# Shaping an antibody against a TfoX/Sxy family protein

The target is a bacterial TfoX/Sxy family protein: MTEDEVLIERIRPLLEGRAGFSEKKMFGGVCFLINGNMCLGTWKGSLIVRLGKDKHEETLARPHTQPANITGRVMKGWALVEPAGLESERDLKTWVGEAATFAESLPPK

The starting antibody Fv, numbered sequentially along each chain, is: VH: QVQLVQSGAEVKKPGASVKVSCKAFGYTFTDYEIHWVRQAPGQGLEWVGWIDPKNGNTNYAQKFQGRVTMTRDTSISTAYMELSRLRSDDTAVYYCARDNWFINALDIWGQGTMVTVSS VL: DIQMTQSPSSVSASVGDRVTIACRASESEISAYNWYQQRPGKAPQLLIYAASNLASGVPSRFSGSGSGTDFTLTINSLQPEDFATYYCQQQGALRSTFGGGTKLEIK

Backbone model:
Amino acid sequence: MTEDEVLIERIRPLLEGRAGFSEKKMFGGVCFLINGNMCLGTWKGSLIVRLGKDKHEETLARPHTQPANITGRVMKGWALVEPAGLESERDLKTWVGEAATFAESLPPK
Amino acid sequence: QVQLVQSGAEVKKPGASVKVSCKAFGYTFTDYEIHWVRQAPGQGLEWVGWIDPKNGNTNYAQKFQGRVTMTRDTSISTAYMELSRLRSDDTAVYYCARDNWFINALDIWGQGTMVTVSS
Amino acid sequence: DIQMTQSPSSVSASVGDRVTIACRASESEISAYNWYQQRPGKAPQLLIYAASNLASGVPSRFSGSGSGTDFTLTINSLQPEDFATYYCQQQGALRSTFGGGTKLEIK
């Protein structure tokens, strides 16, 4: 299994029971969605999470977290969590839970 | 080598349905989504929707919701697009294209299928 | 849904010229932004993916740039085979949108 495949299998059980859950292959990995809104995804072993613009600075202050700029510019409201920040299942559950809560707050697509 | 080959041209009357096929060669059909894109004469490209051949999941542009059905037959590596209740403004070339999800682009296109709707 | 506004709708140019085509997305989101070339009577072909990457076999006179909502395709030293229609595309997680196209004609 690749690093992304291992991470995907750790995330899926935390999300698949939520209403509106779906997933789609993107960017060589997987994007997880809630009600058609991108929630979080995998990127070269790292986690891309969406916690929203209001929490942007707070999110980036957390350990092992960087701005998400996979499109060539910083995407406000998104963050990249390095593998070191995902080693613990507790930390992964926290990131996934927060991202799911934010995605559930958005209008369905 | 890697290619998508579509069924031949169709002439239909208003109110009828058309089903266009798209057969994949040279790659593992179930590994990549198939998108459908149409082009009316002298007009631009219009995205219709996609199908994931592995599980049959689909997503359609809102304009086509309720009139388009995308299916596949994995045993013959073939995707289908059926458009119902045809009208004259459905006259177009219909393309299938493979979504290469590593780059998120339509990297292989079929040759197109002309569908003419006339009374 | 994202709208893709492409300009100009047509360009008249000579062999050897430099041509720039613009595309603007109605909002910024995590998506791929791609360019396709369509020669008369032919299917479209992928030219550039993810704003700036040349597809396999595409000559280096083609380049793409941009981020956020503003994207450009540039053709340096136009060749006879480059007279075609060019489309930008936003490809999102669920849906996709094409620009209206730019027809590049010989002057």

Every structure and outcome here comes from computing and comparing predicted complexes, and none is measured.

## Heavy CDR3 and light CDR1 around target Phe27

What does heavy Asn104Met do to binding? It leaves predicted binding about the same. In heavy CDR3, Asn104 makes a hydrogen bond to the backbone of target Phe27. Methionine gives up that bond and lies against target Met26 and Phe27, while light Ile30 loses its contact with that phenylalanine. The gains and losses seem to cancel, and the starting design stays.

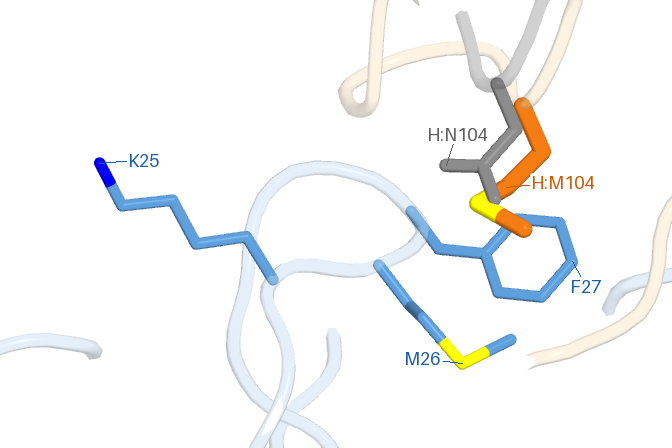
Heavy Asn104Met beside target Lys25, Met26 and Phe27, with the old side chain in gray, the new one in orange and target residues in blue. Dashes in these pictures mark polar contacts in a single prediction; a bond that most other predictions lack is treated as absent in the text.

How is binding affected by heavy Asn104Asp with light Ile30Thr/Ala32Val? Very negatively, in the prediction. The mutant cannot be placed reliably on the target, so only the old contacts offer clues. Light Ile30, in CDR1, nestles among target Phe27, Met38, Met75 and Trp78, while light Ala32 only grazes target Phe27. A smaller, polar threonine may suit that oily patch poorly, but the three changes cannot be judged separately. The mutant is dropped.

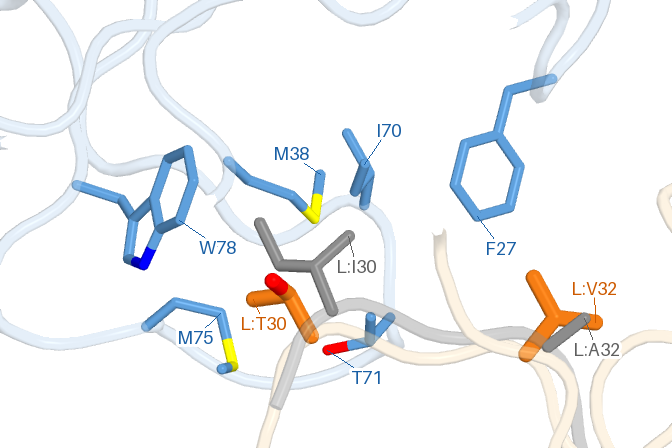
Light Ile30Thr/Ala32Val, laid onto the earlier design's pose, near target Phe27, Met38, Met75 and Trp78.

Does heavy Asn104Ile compromise binding relative to the starting design? Yes, it is predicted to, and it is not kept. Isoleucine's side chain cannot make asparagine's hydrogen bond to target Phe27, and no dependable pose emerges. Methionine also lacks that bond yet is tolerated, so the trouble may be shape: isoleucine branches close to the backbone and has less freedom to adapt.

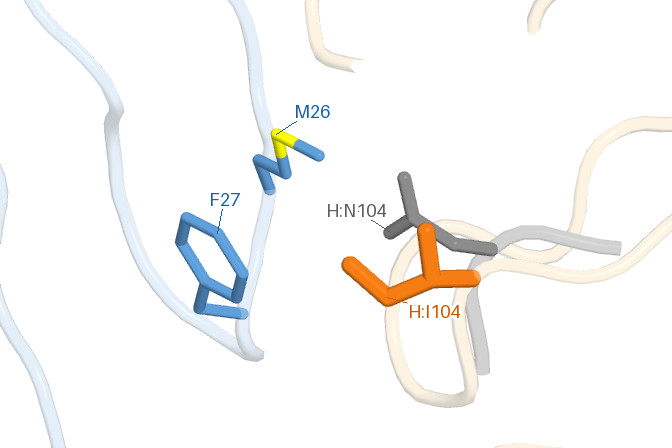
Heavy Asn104Ile beside target Met26 and Phe27.

What does heavy Asp31Trp/Asn104Asp do to binding? It enhances predicted binding. Heavy position 31, in CDR1, only brushes target Lys25 with either side chain. Heavy Asp104 keeps a hydrogen bond to the backbone of target Phe27 and adds close contact with target Met26 and Phe27, perhaps helped by being so similar in shape to asparagine.

Elsewhere, heavy Asp99 gains a salt bridge to target Lys24, light Leu94 meets target Lys109, and heavy Lys54 no longer sits near the like charge of target Lys25. Backbone hydrogen bonds from heavy Trp101 to target Phe27 and from light Ala93 to target Lys24 are lost. Better charge pairing may explain the gain, though neither change can claim it alone. Both are carried forward.

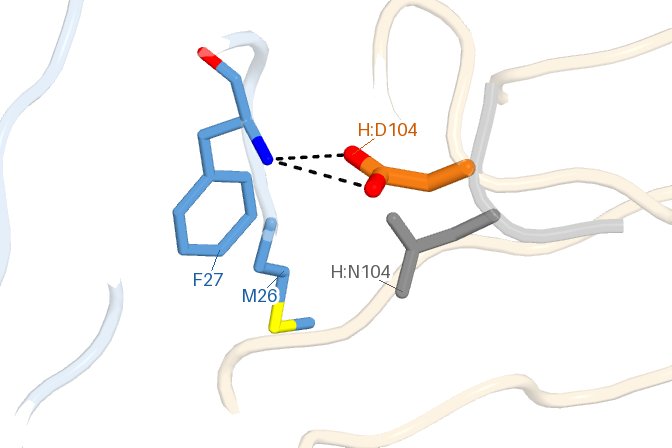
Heavy Asn104Asp beside target Met26 and Phe27.

How is binding affected by light Ile30Met? Positively, as modelled. In the best design so far, the isoleucine touches target Phe27, Met75 and Trp78. Methionine keeps these and also reaches target Met38 and Ile70, which suggests that a longer, flexible hydrophobic side chain follows this surface better. Heavy Phe102 also settles against target Gly28, and light Glu29 gains a salt bridge to target Lys109. The change is kept.

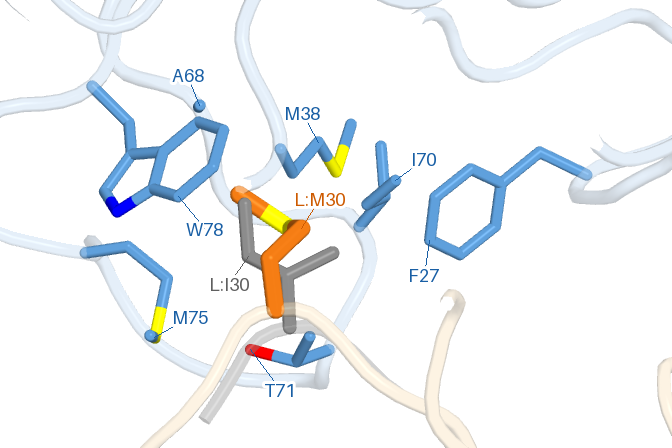
Light Ile30Met among target Phe27, Met38, Ile70, Met75 and Trp78.

## The loops facing target Lys24 and Lys25

Does heavy Glu33Arg/Phe102Pro with light Arg95Lys compromise binding relative to the best design so far? Yes, severely, according to the prediction, which yields no trustworthy pose. Heavy Glu33, in CDR1, forms a salt bridge with target Lys24, so arginine would set positive against positive. Proline removes the heavy CDR3 ring that rests on target Gly28 and restricts the loop's backbone. Light Arg95 has only a glancing contact with target Lys109. The charge reversal and the proline are both plausible causes, and the mutant is discarded.

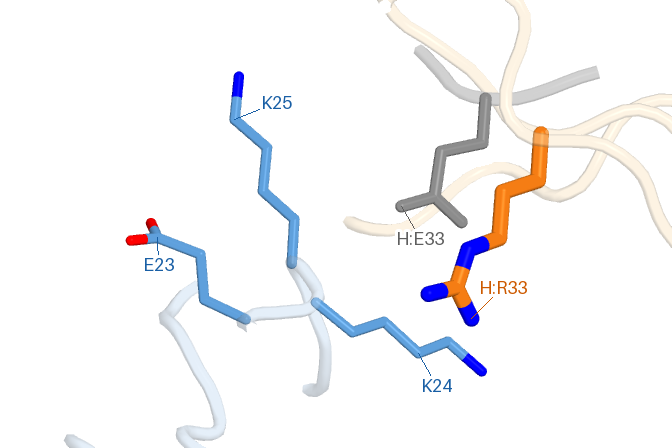
Heavy Glu33Arg near target Glu23, Lys24 and Lys25.

What does heavy Glu33Asp/His35Gln/Trp101Gln do to binding? It strengthens computed binding. Where heavy Glu33 pairs with target Lys24 alone, the shorter aspartate pairs with target Lys25 as well, and heavy Asp52 also gains a salt bridge to target Lys25. Heavy Trp101 lies across target Lys25, Gly28 and Gly29. Glutamine lies against target Lys25 and Met26, keeping the backbone hydrogen bond to target Gly28 but not the one to Phe27. Heavy position 35 has no consistent contact before or after.

A slimmer residue at heavy 101 may let the acids close in on target Lys25, outweighing losses such as the contact of heavy Asp104 with target Met26. The credit belongs to the set, and all three changes go forward.

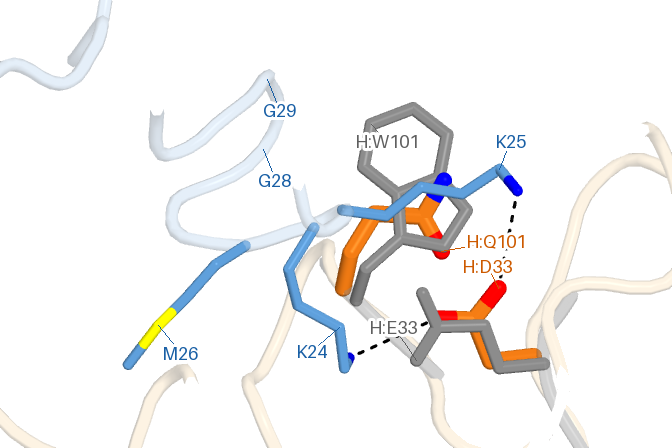
Heavy Glu33Asp/Trp101Gln with target Lys24, Lys25, Met26, Gly28 and Gly29.

How is binding affected by heavy Gln101Glu with light Ser28Ile/Gln91Gly? Negatively, by a wide predicted margin. The mutant's position on the target is too uncertain to read new contacts. Beforehand, light Ser28 skims target Arg73 and Met75, and light Gln91 skims target Met26. Glutamate would put a charge where heavy Gln101 presses against target Lys25 and Met26, and glycine might loosen light CDR3, but the contacts do not identify a cause. These changes are left behind.

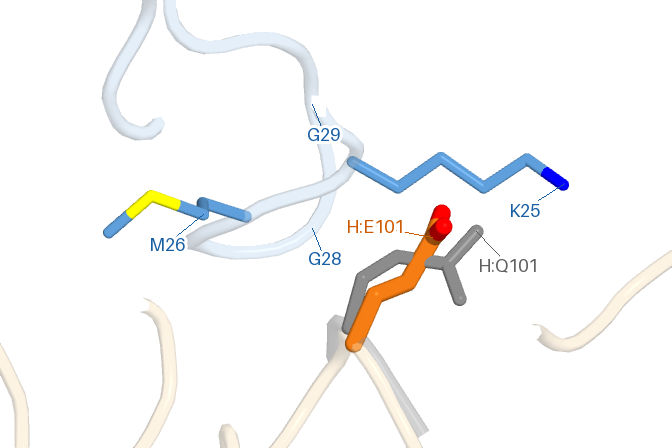
Heavy Gln101Glu near target Lys25, Met26, Gly28 and Gly29.

Does light Gln91Glu compromise binding? No, in the prediction it roughly matches the best design so far. The glutamine in light CDR3 is at the edge of contact with target Met26. Glutamate also comes near target Lys24 but forms no salt bridge, which may be why the added charge earns nothing. The design stays as it is.

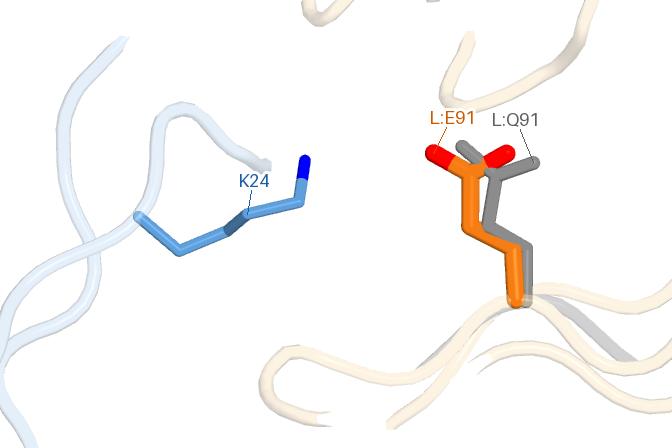
Light Gln91Glu near target Lys24.

What does heavy Trp31Asp/Leu106Phe with light Gln91Glu do to binding? It improves modelled binding. This time light Glu91 does form a salt bridge with target Lys24. Heavy position 31, back to its original aspartate, still only brushes target Lys25, and heavy position 106 in CDR3 makes no lasting contact as either residue. Since light Gln91Glu alone makes little difference, one or both heavy changes appear to matter, perhaps by shifting the loops or adding negative charge near the lysines. This mutant becomes the best design so far.

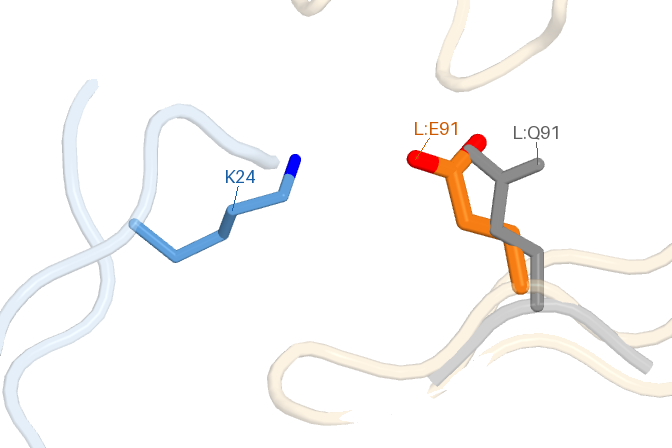
Light Gln91Glu shown with target Lys24.

## Across the target's lysines and hydrophobic patch

How is binding affected by heavy Trp50Glu/Gln101Arg with light Met30Leu? It is predicted to fall steeply. Heavy position 50, in CDR2, trades tryptophan's packing against target Lys24 for a salt bridge. Heavy Arg101 hydrogen bonds to the backbone of target Lys25 but brings a positive charge close to target Lys24. Heavy Asp33 and Asp52 lose their bridges to target Lys25, and heavy Asp99 loses its bridge to target Lys24. Light Leu30 keeps methionine's partners and adds target Ile48, so the disrupted charge network looks the likelier cause. Nothing is carried forward.

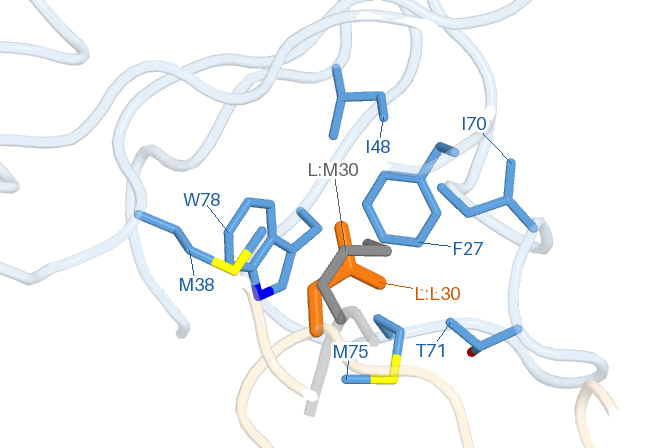
Light Met30Leu among target Phe27, Met38, Ile48, Met75 and Trp78.

Does heavy Asp33Glu/Gln101Trp with light Met30Ile compromise binding? Yes, predicted binding is far weaker. All three changes restore starting residues. Heavy Glu33 pairs only with target Lys24, heavy Trp101 spreads over target Lys25, Gly28 and Gly29 again, and target Lys25 loses heavy Asp52 and finds heavy Lys54 nearby. Light Ile30 still covers the hydrophobic patch. This supports the idea that pairing target Lys25 with acids is worth more than covering it with a large ring. The best design so far stands.

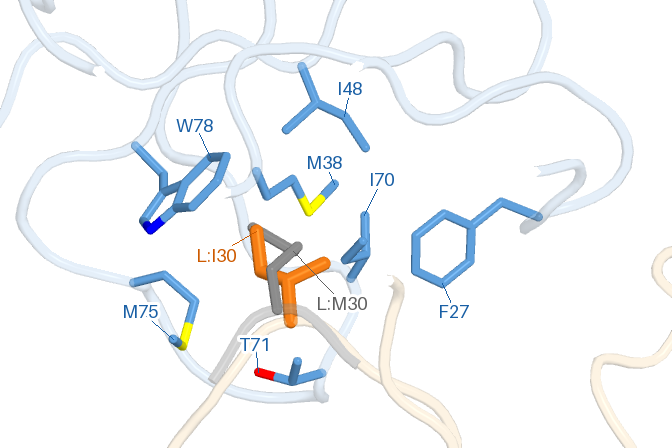
Light Met30Ile among target Phe27, Met38, Ile70, Met75 and Trp78.

What does heavy Tyr32Ser/Gln101Phe/Asp104Tyr do to binding? It greatly impairs predicted binding and leaves the pose unresolved. Heavy Tyr32, in CDR1, has little contact with target Lys25, whereas heavy Gln101 and Asp104 fit closely along the target's Lys25 to Gly28 stretch and bond to its backbone. Aromatic rings at both CDR3 positions may crowd that fit, although an effect of the serine cannot be excluded. The mutant is set aside.

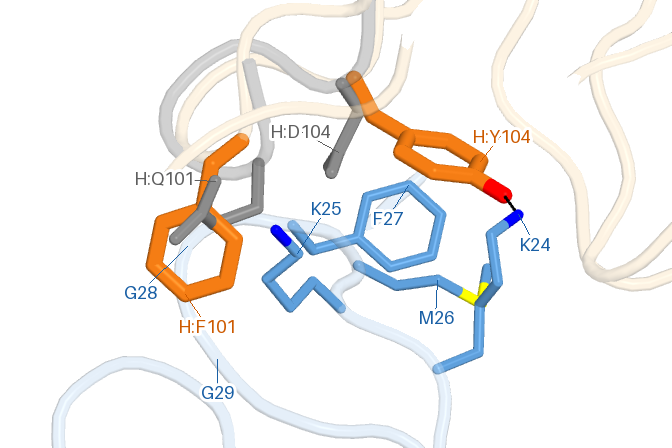
Heavy Gln101Phe/Asp104Tyr along target Lys24 to Gly29.

How is binding affected by heavy Asp52Glu? Very badly, as computed. The aspartate in heavy CDR2 forms a salt bridge with target Lys25, while glutamate merely grazes target Lys24. The bridges from heavy Asp33 to target Lys25 and from heavy Asp99 to target Lys24 also disappear, and heavy Lys54 ends up near target Lys25. The charge is the same and the side chain just one methylene longer, so this network appears to depend on precise geometry. Aspartate stays.

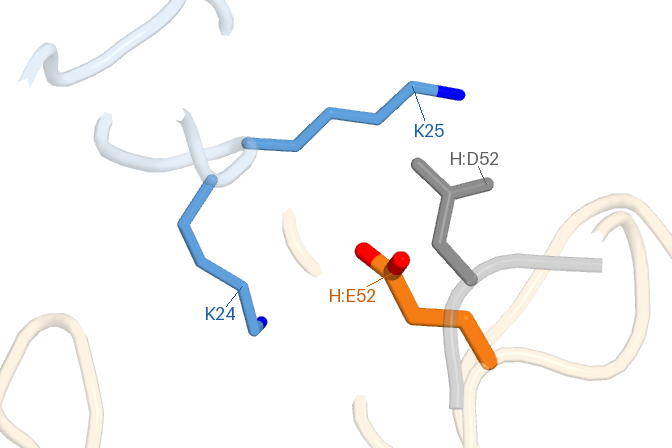
Heavy Asp52Glu near target Lys24 and Lys25.

Does heavy Gln101Trp with light Met30Pro/Glu91Leu compromise binding? Yes, the expected loss is large, and no credible arrangement of the complex emerges. Leucine cannot replace the salt bridge from light Glu91 to target Lys24. Proline lacks the reach of light Met30 across target Phe27, Met38, Met75 and Trp78, and heavy Trp101 puts bulk back beside target Lys25. Any of these could contribute, and none is retained.

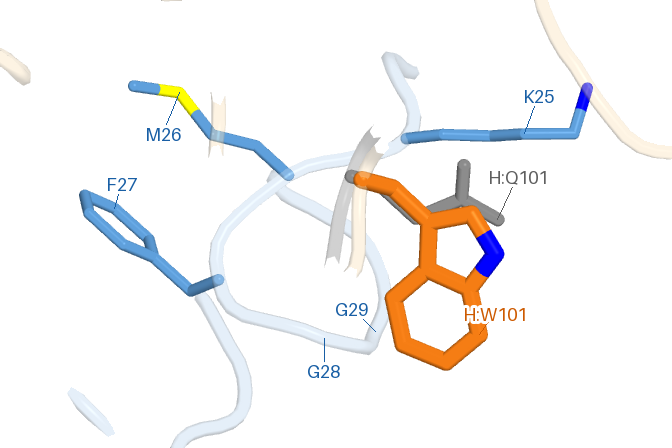
Heavy Gln101Trp, laid onto the earlier design's pose, along target Lys25 to Gly29.

## Light CDR3 beside target Cys31 and Leu33

What does light Ala93Glu do to binding? It weakens predicted binding. The alanine sits against target Cys31 and Leu33. Glutamate keeps both contacts and reaches target Met38, while light Met30 loses touch with that residue. The new acid gains no salt bridge, so the likely cost is holding an unpaired charge against a nonpolar surface. Alanine remains.

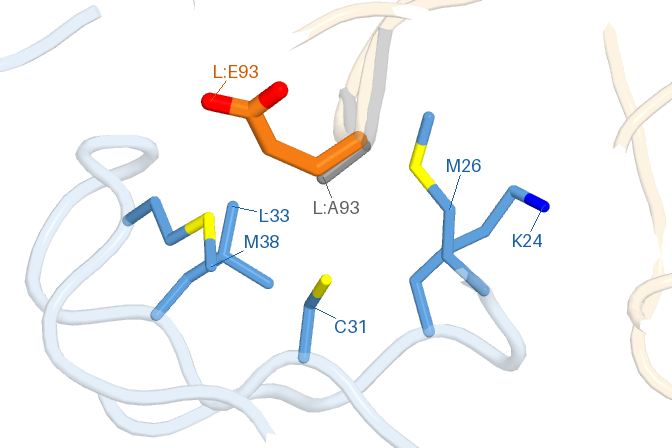
Light Ala93Glu near target Cys31, Leu33 and Met38.

## The whole interface

The best design overall carries heavy Glu33Asp/His35Gln/Trp101Gln/Asn104Asp/Leu106Phe and light Ile30Met/Gln91Glu. It is predicted to bind far better than the starting design, and its interface is modelled with confidence.

Its sequence is: VH: QVQLVQSGAEVKKPGASVKVSCKAFGYTFTDYDIQWVRQAPGQGLEWVGWIDPKNGNTNYAQKFQGRVTMTRDTSISTAYMELSRLRSDDTAVYYCARDNQFIDAFDIWGQGTMVTVSS VL: DIQMTQSPSSVSASVGDRVTIACRASESEMSAYNWYQQRPGKAPQLLIYAASNLASGVPSRFSGSGSGTDFTLTINSLQPEDFATYYCQQEGALRSTFGGGTKLEIK

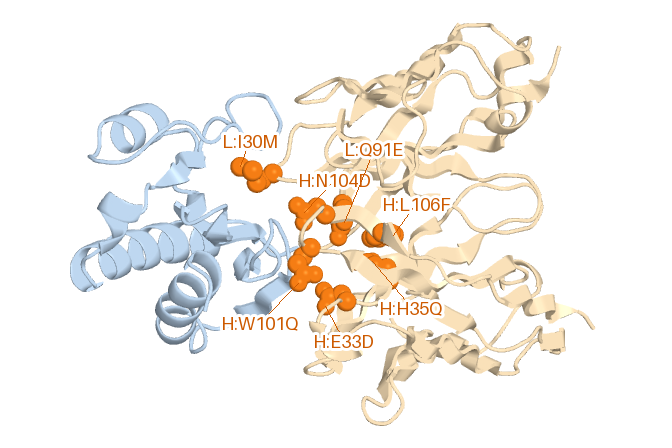
The whole final complex, with the target in pale blue, the binder in pale orange and side chains that differ from the start as orange spheres.

So what does this target want from a binder? The predictions favor well-placed acids around its neighboring lysines: heavy Asp33, heavy Asp99 and light Glu91 at target Lys24, with heavy Trp50 alongside, and heavy Asp33 and Asp52 at target Lys25. Length matters as well as charge, most clearly at heavy 52. Along target Lys25 to Gly28, they favor designs with a neutral glutamine at heavy 101 and a compact aspartate at heavy 104, though neither change is tested alone, while heavy Phe102 rests on target Gly28.

On the hydrophobic side, they favor a flexible methionine at light 30 against target Phe27, Met38, Met75 and Trp78, and a small, nonpolar residue at light 93. Light Leu94 covers target Leu33 and Gly36, and light Glu29 pairs with target Lys109. The single changes argue against glutamate at heavy 52 or light 93 and isoleucine at heavy 104. With less certainty, the combined changes argue against positive charge facing target Lys24, aromatic bulk at heavy 101 or 104, and threonine or proline at light 30.